# Editing a nanobody against a ricin B lectin domain protein

The target is a ricin B lectin domain-containing protein from the fungus Leucoagaricus sp. SymC.cos. The site of interest combines short stretches of strand with neighbouring loops.

Target sequence, possibly one domain of the protein: MSTVAGVRAIANNAFNNSVVDLHGGIPTANVIGFNFWGGNNQKWNLVQQTEPNTYHIQSVMTKTYISVNDSNKLVASTTPKAWKIAEYDNGYRISSGDKFWTLDDGKPFTQASPSYLPILTVES

The starting binder, a 115-residue nanobody (VHH): EVQLVESGGGLVQAGESLRLSCAASGSISNIDLMGWYRQPPGKQREGVAAIFYNGGKDYAESVKGRFAISKANAKNTVYLQMNSLRPEDTAVYYCKVIQNRKDYWGQGTQVTVSS

Predicted structure:
């Protein structure tokens, strides 16, 4: 499995033109699915960790990290969280423990099953 | 439907300034994002600057410190102040509004920066 480290946009395989977005560019805001516009609040630095296929996911805009709150919603935090990123079908699955990312159009949240899979896009 | 009208483009020399305006009209409700894109000759359209619903702003790295985005909420109008213009800034500049998860685009205004 190739590393996915580096600055990426994270697109949802099920929703055309929808990417992982730091809502409003606020450092500790919700992380949502939103229409692609290509700004820094939609660019993420995937920082590989010592454990294989494990990354911190850091906003290019705010330098905060994707984490999860007590309601299983994706949020940005000043505290890093490790995420496993593995190839799955024609894309990738992102997980922590037994919970996987689901990116519903406009509403990101973490779920226990893979209903919608992000596709990592390499953009310069 | 939302209609966008850009203005303020033109021909200038390197180092000069221009101010672009974009007025939104039609079925306006809660705008999520107002911003500017540009399409250089023979290249793909790229994001330049955006102002979010909460007043936060983001800029392409190539324009940081030179361009400033602002808006007049009472007029549903967004502005792009472009200072220290370079020939590389030559492009058609497009206004974009995202409202209710839909993209709306203006027709574009030409900016040409000669050396």

Numbering is sequential along each chain and follows no antibody scheme. The target's strands contribute Asp21 and Ile32 through Asn35 to the site, while its loops supply residues including His23 through Ile26, Phe36, Trp37, Gly39 through Gln42, and Met61.

All structures and binding effects here were computed, not measured, and may be mistaken. Each trial made an edit to the best design so far, called the baseline.

## Trial 1: N54E

In terms of predicted binding, N54E was a step backward from the starting design. It replaced a neutral amide in the binder's CDR2 loop with a longer, negatively charged side chain. Neither design could be placed reliably on the target, so no contacts explained the loss. Asn54 stayed.

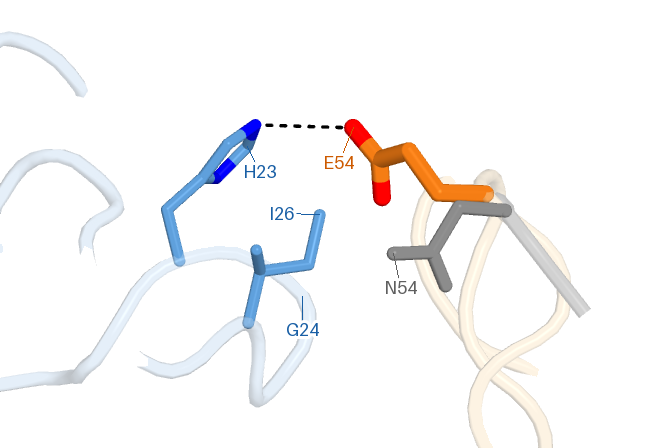
The N54E edit near target His23, Gly24 and Ile26, with the old side chain in gray, the new one in orange and target residues in blue. Here and below, any dashes link polar atoms that lie close in one sampled model; the text follows the consensus of the predictions, so the two can differ.

## Trial 2: G56V

Following G56V, the binder was predicted to bind more strongly. Its placement had been uncertain with glycine at this CDR2 position, but it now settled with valine lightly brushing target Gly24, Gly25 and Met61. Such light contact suggests that part of the benefit came from the branched valine restricting a flexible backbone. G56V entered the baseline.

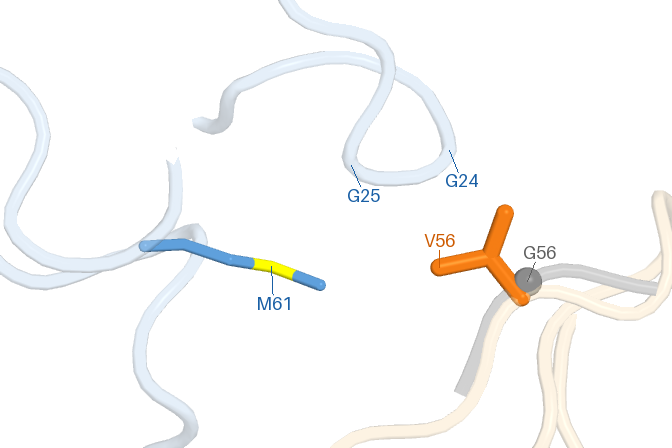
The G56V edit with target Gly24, Gly25 and Met61.

## Trial 3: R101Q

The R101Q variant was expected to bind less strongly. In CDR3, Arg101 had formed a salt bridge with target Asp105 and a hydrogen bond to the backbone of target Gly106. Glutamine kept only the bond from its own backbone to target Asn35. Losing arginine's charge and reach probably accounted for the decline, and Arg101 was retained.

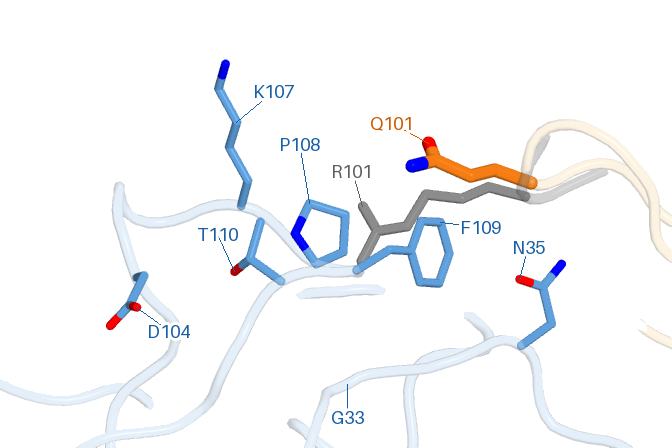
The R101Q edit with target residues including Gly33, Asn35, Asp104 and Phe109.

## Trial 4: I98S

For modelled binding, I98S was a large step backward from the baseline. Ile98 in CDR3 had rested against target Phe34 and Asn35, whereas the serine variant had no dependable position on the target. A small polar group was presumably a poor substitute for isoleucine's hydrophobic surface. The edit was dropped.

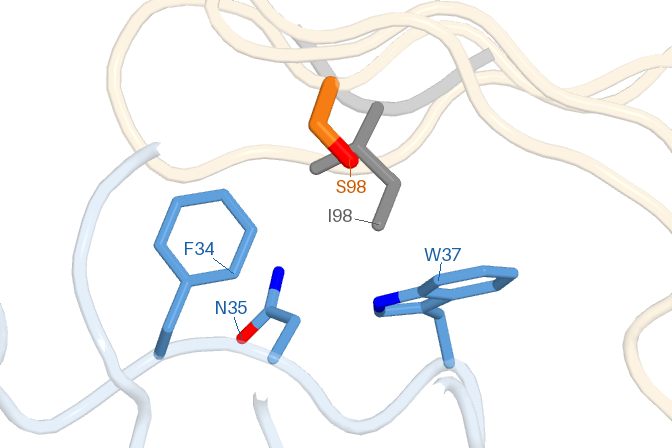
The I98S edit with target Phe34, Asn35 and Trp37.

## Trial 5: D58E

After D58E, predicted binding was far weaker. Asp58 in CDR2 had lain against target Trp37, Asn40 and Met61, hydrogen bonding to both the backbone and side chain of that asparagine. With glutamate, the binder's placement became uncertain. Because the charge was unchanged, the extra methylene probably spoiled a close geometric fit, as even a conservative edit can. Asp58 stayed.

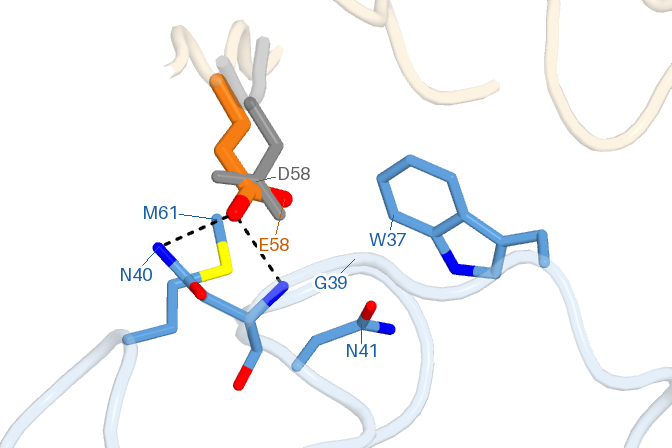
The D58E edit with target Trp37, Gly39, Asn40, Asn41 and Met61.

## Trial 6: Y53L

The Y53L variant was computed to bind less strongly. Tyr53 in CDR2 had only grazed target His23, Gly24 and Ile26, yet leucine left the complex without a reliable arrangement. The flat aromatic ring may have mattered, although those faint contacts did not fully explain the loss. The baseline kept Tyr53.

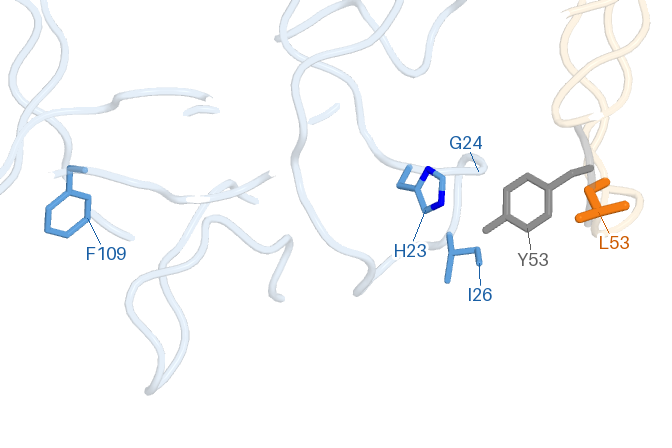
The Y53L edit with target His23, Gly24, Ile26 and Phe109.

## Trial 7: F52A

In predicted binding, F52A fell far below the baseline. The ring of Phe52 in CDR2 had sat against target Gly24, Trp37 and Asn41. Once it was cut back to a methyl group, the binder could no longer be positioned with confidence, probably because the ring had filled space between these target loops. Phe52 remained.

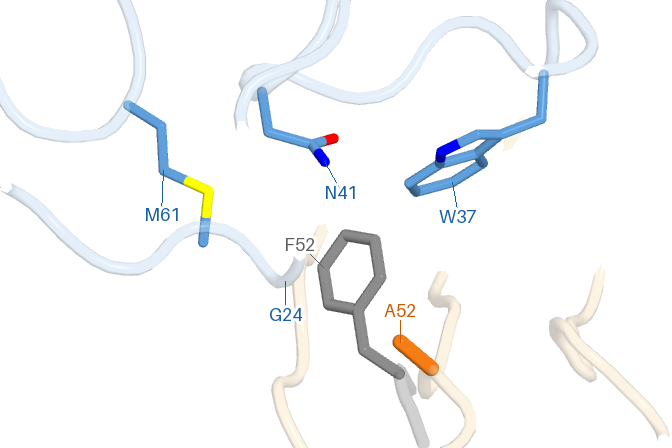
The F52A edit with target Gly24, Trp37, Asn41 and Met61.

## Trial 8: L33R

Following L33R, the binder was predicted to bind far more strongly. Leu33 in CDR1 had contacted only target Trp37. Arginine kept that contact, reached target Phe34 and formed a salt bridge with target Asp21. It probably suited this spot because it can lie along aromatic rings while presenting a positive charge to a carboxylate.

The packing around target Trp37 also shifted: binder Lys96 and Ile98 gained contact with it, while binder Phe52 and Asp58 lost theirs. L33R joined G56V in the baseline.

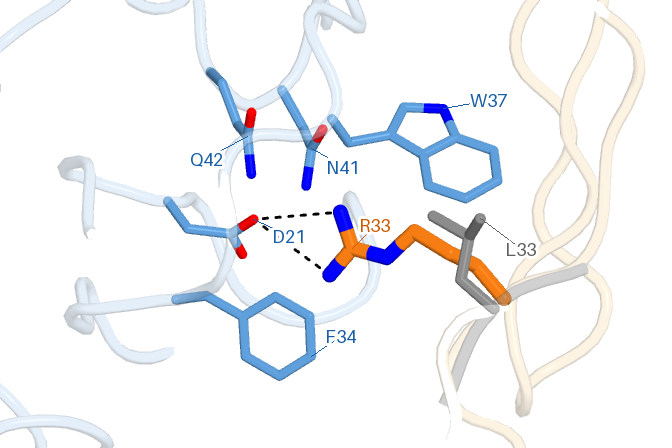
The L33R edit with target Asp21, Phe34, Trp37, Asn41 and Gln42.

## Trial 9: K96R

The K96R variant was expected to bind more strongly. Like lysine, arginine at this CDR3 position leaned on target Trp37, but it added a hydrogen bond to the backbone of target Phe36. Binder Asp32 also gained a hydrogen bond to target His23. With charge conserved, the advantage plausibly came from the reach and hydrogen-bonding geometry of the guanidinium group. K96R was carried forward.

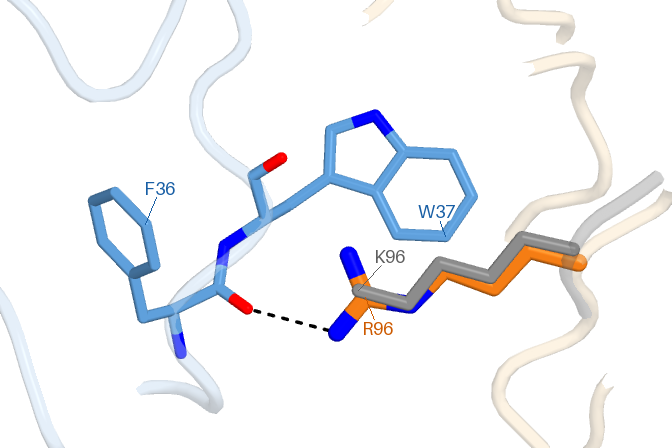
The K96R edit with target Phe36 and Trp37.

## Trial 10: R33L

In terms of computed binding, R33L was a large step backward. Restoring the original CDR1 leucine preserved contact with target Trp37 but removed the salt bridge to target Asp21 and the contact with target Phe34. Binder Asp32 also lost its bond to target His23.

Binder Phe52 and Asp58 returned to target Trp37 as binder Ile98 left it, evidently without compensating. The reversal suggested that Arg33 still mattered with Arg96 present, and the baseline kept both.

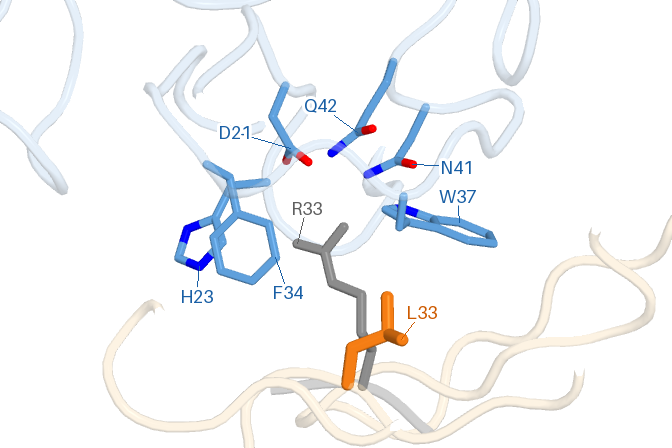
The R33L edit with target residues including Asp21, His23, Phe34 and Trp37.

## Trial 11: N54T

With N54T, the binder was modelled as binding more strongly. Threonine preserved this CDR2 position's hydrogen bond to the backbone of target Gly24 and added packing against target Gly24 and Ile26. Binder Phe52 also gained contact with target Met61.

Threonine's hydroxyl and methyl groups probably suited a loop offering both exposed backbone and a hydrophobic side chain. The glutamate tried earlier, on a different baseline, lacked that compact combination. N54T was adopted.

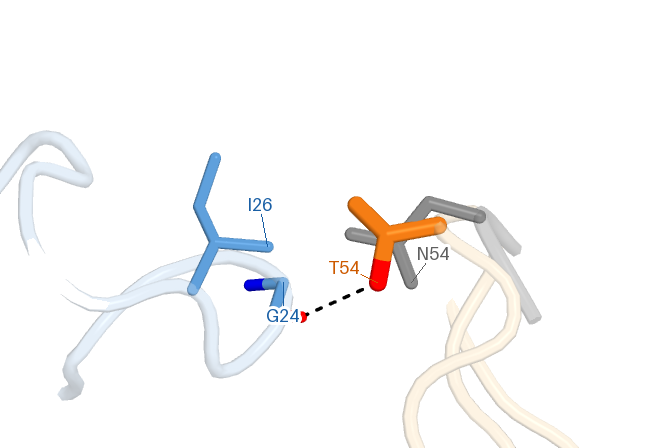
The N54T edit with target Gly24 and Ile26.

## Trial 12: R33Y

The R33Y variant was predicted to bind far less strongly. Tyrosine in CDR1 still met target Trp37, but lost the salt bridge to target Asp21 and the packing against target Phe34. The bond between binder Asp32 and target His23 disappeared, while binder Phe52 regained target Trp37. Neither leucine nor tyrosine had matched arginine, suggesting that bulk without positive charge was insufficient. Arg33 stayed.

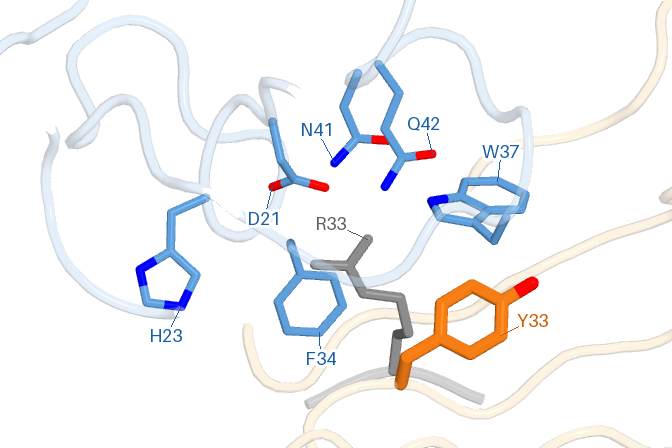
The R33Y edit with target residues including Asp21, His23, Phe34 and Trp37.

## Trial 13: D103S

For predicted binding, D103S was neither a clear gain nor a clear loss. Asp103 in CDR3 had skimmed target Asn17 and Asn35, and serine kept only a faint contact with the latter. The carboxylate appeared to contribute little at this edge of the interface. The baseline was unchanged.

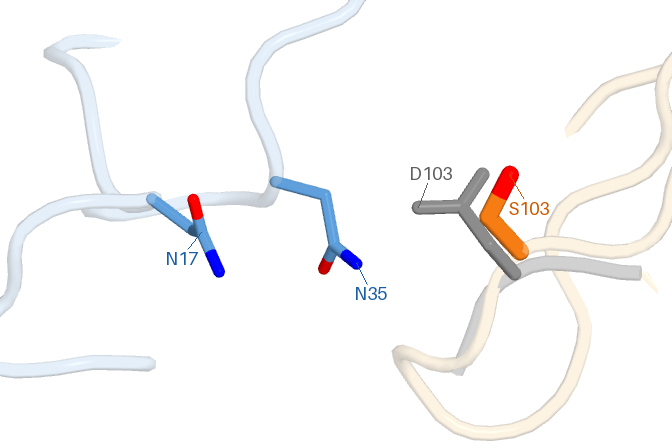
The D103S edit with target Asn17 and Asn35.

## Trial 14: Y53W

Following Y53W, the binder was expected to bind about as strongly as before. In this baseline, Tyr53 in CDR2 rested against target His23 and Gly24, and tryptophan did the same. Together with the earlier leucine result, this suggested a preference for an aromatic face, with no reward for a larger one. Tyr53 was kept.

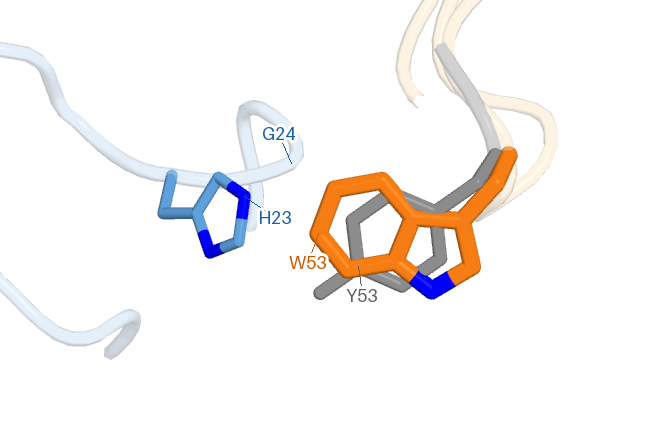
The Y53W edit with target His23 and Gly24.

## Trial 15: M34I

The M34I variant was predicted to bind about as strongly as the baseline. Both hydrophobic side chains at this CDR1 position made only marginal contact with target Trp37. The backbone of binder Tyr59 gained a hydrogen bond to target Asn40, but that extra contact brought no evident benefit. Met34 remained.

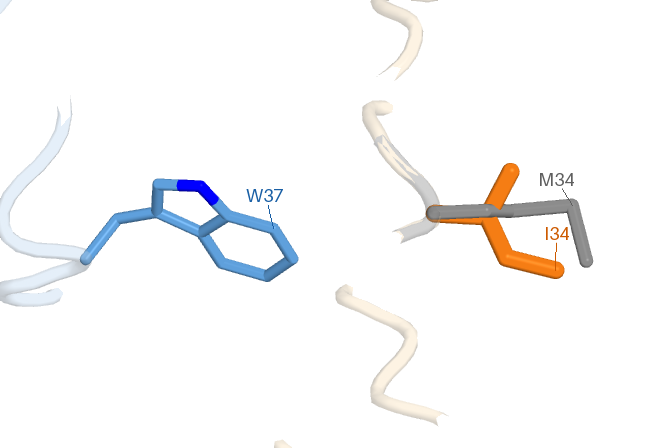
The M34I edit with target Trp37.

## Trial 16: F52Y

In modelled binding, F52Y was roughly level with the baseline. Tyrosine preserved the CDR2 ring's contacts with target Gly24, Asn41 and Met61 and added a hydrogen bond to that asparagine. The cost of stripping water from the hydroxyl may have offset the new bond. Given the alanine result, the ring itself seemed to be what counted. Phe52 stayed.

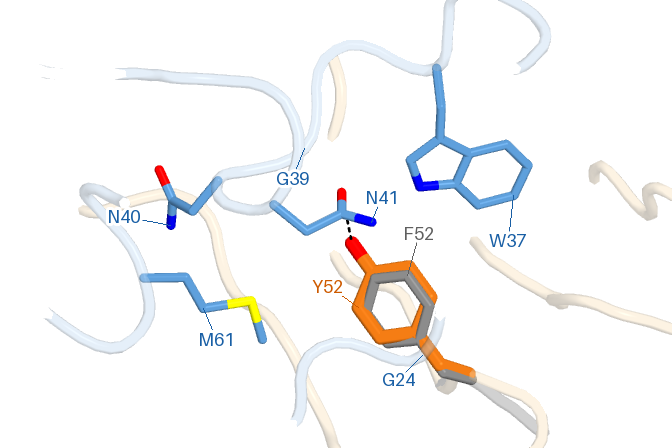
The F52Y edit with target residues including Gly24, Trp37, Asn41 and Met61.

## Trial 17: D103H

After D103H, the binder was predicted to bind more weakly. Histidine pressed against target Asn35, which the CDR3 aspartate had only brushed. Elsewhere, binder Tyr53 lost its packing against target Gly24, and binder Arg96 lost its bond to the backbone of target Phe36. Since serine had been tolerated, the likelier cause was the ring's bulk shifting the interface, rather than the loss of negative charge. The edit was discarded.

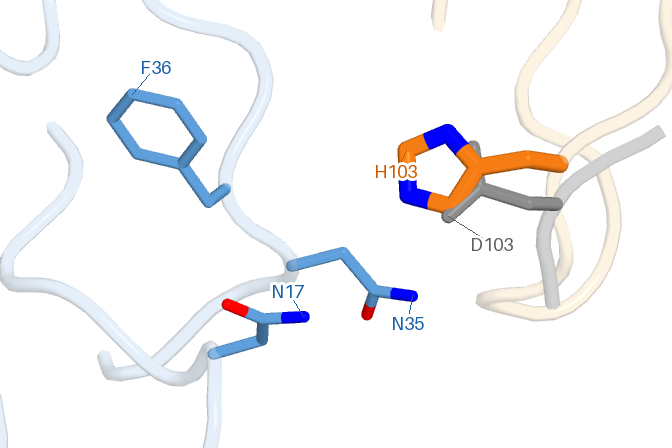
The D103H edit with target Asn17, Asn35 and Phe36.

## The final design: L33R, N54T, G56V and K96R

The best design was the baseline established in trial 11. It was predicted to bind far more strongly than the starting nanobody, and its interface was modelled with confidence.

Final sequence: EVQLVESGGGLVQAGESLRLSCAASGSISNIDRMGWYRQPPGKQREGVAAIFYTGVKDYAESVKGRFAISKANAKNTVYLQMNSLRPEDTAVYYCRVIQNRKDYWGQGTQVTVSS

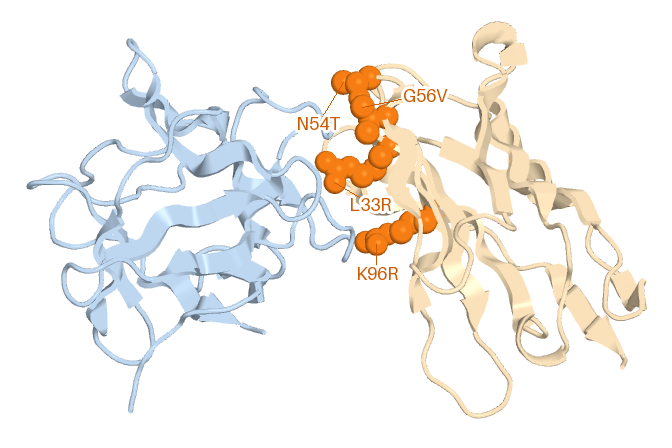
The whole final complex, with the target in pale blue, the binder in pale orange and side chains that differ from the start as orange spheres.

## What this target wants from a binder

The predictions favor a binder that surrounds target Phe34 and Trp37 while pairing a positive charge with target Asp21. Arginine at binder position 33 did both. In CDR3, they favor hydrophobic Ile98 against the same rings, Arg96 reaching the target backbone, and arginine over glutamine at 101. In the final model, binder Arg101 contacted target Gly33, Phe34 and Asn35 without its earlier salt bridge. Binder Asp32, Ala50 and framework Tyr37 also lined the aromatic patch, but were never edited.

In CDR2, the predictions favor aromatic rings at 52 and 53, threonine at 54 and valine at 56, all along the target loop from His23 to Ile26. At binder position 58, they favor the short aspartate, hydrogen bonded to target Asn40.

They argue most strongly against leucine or tyrosine at binder position 33, shrinking Phe52 or Ile98, and lengthening Asp58. They also disfavor leucine at 53, glutamate at 54 and histidine at 103. Added contacts did not always improve predicted binding, so each is best judged alongside what happens to the rest of the interface.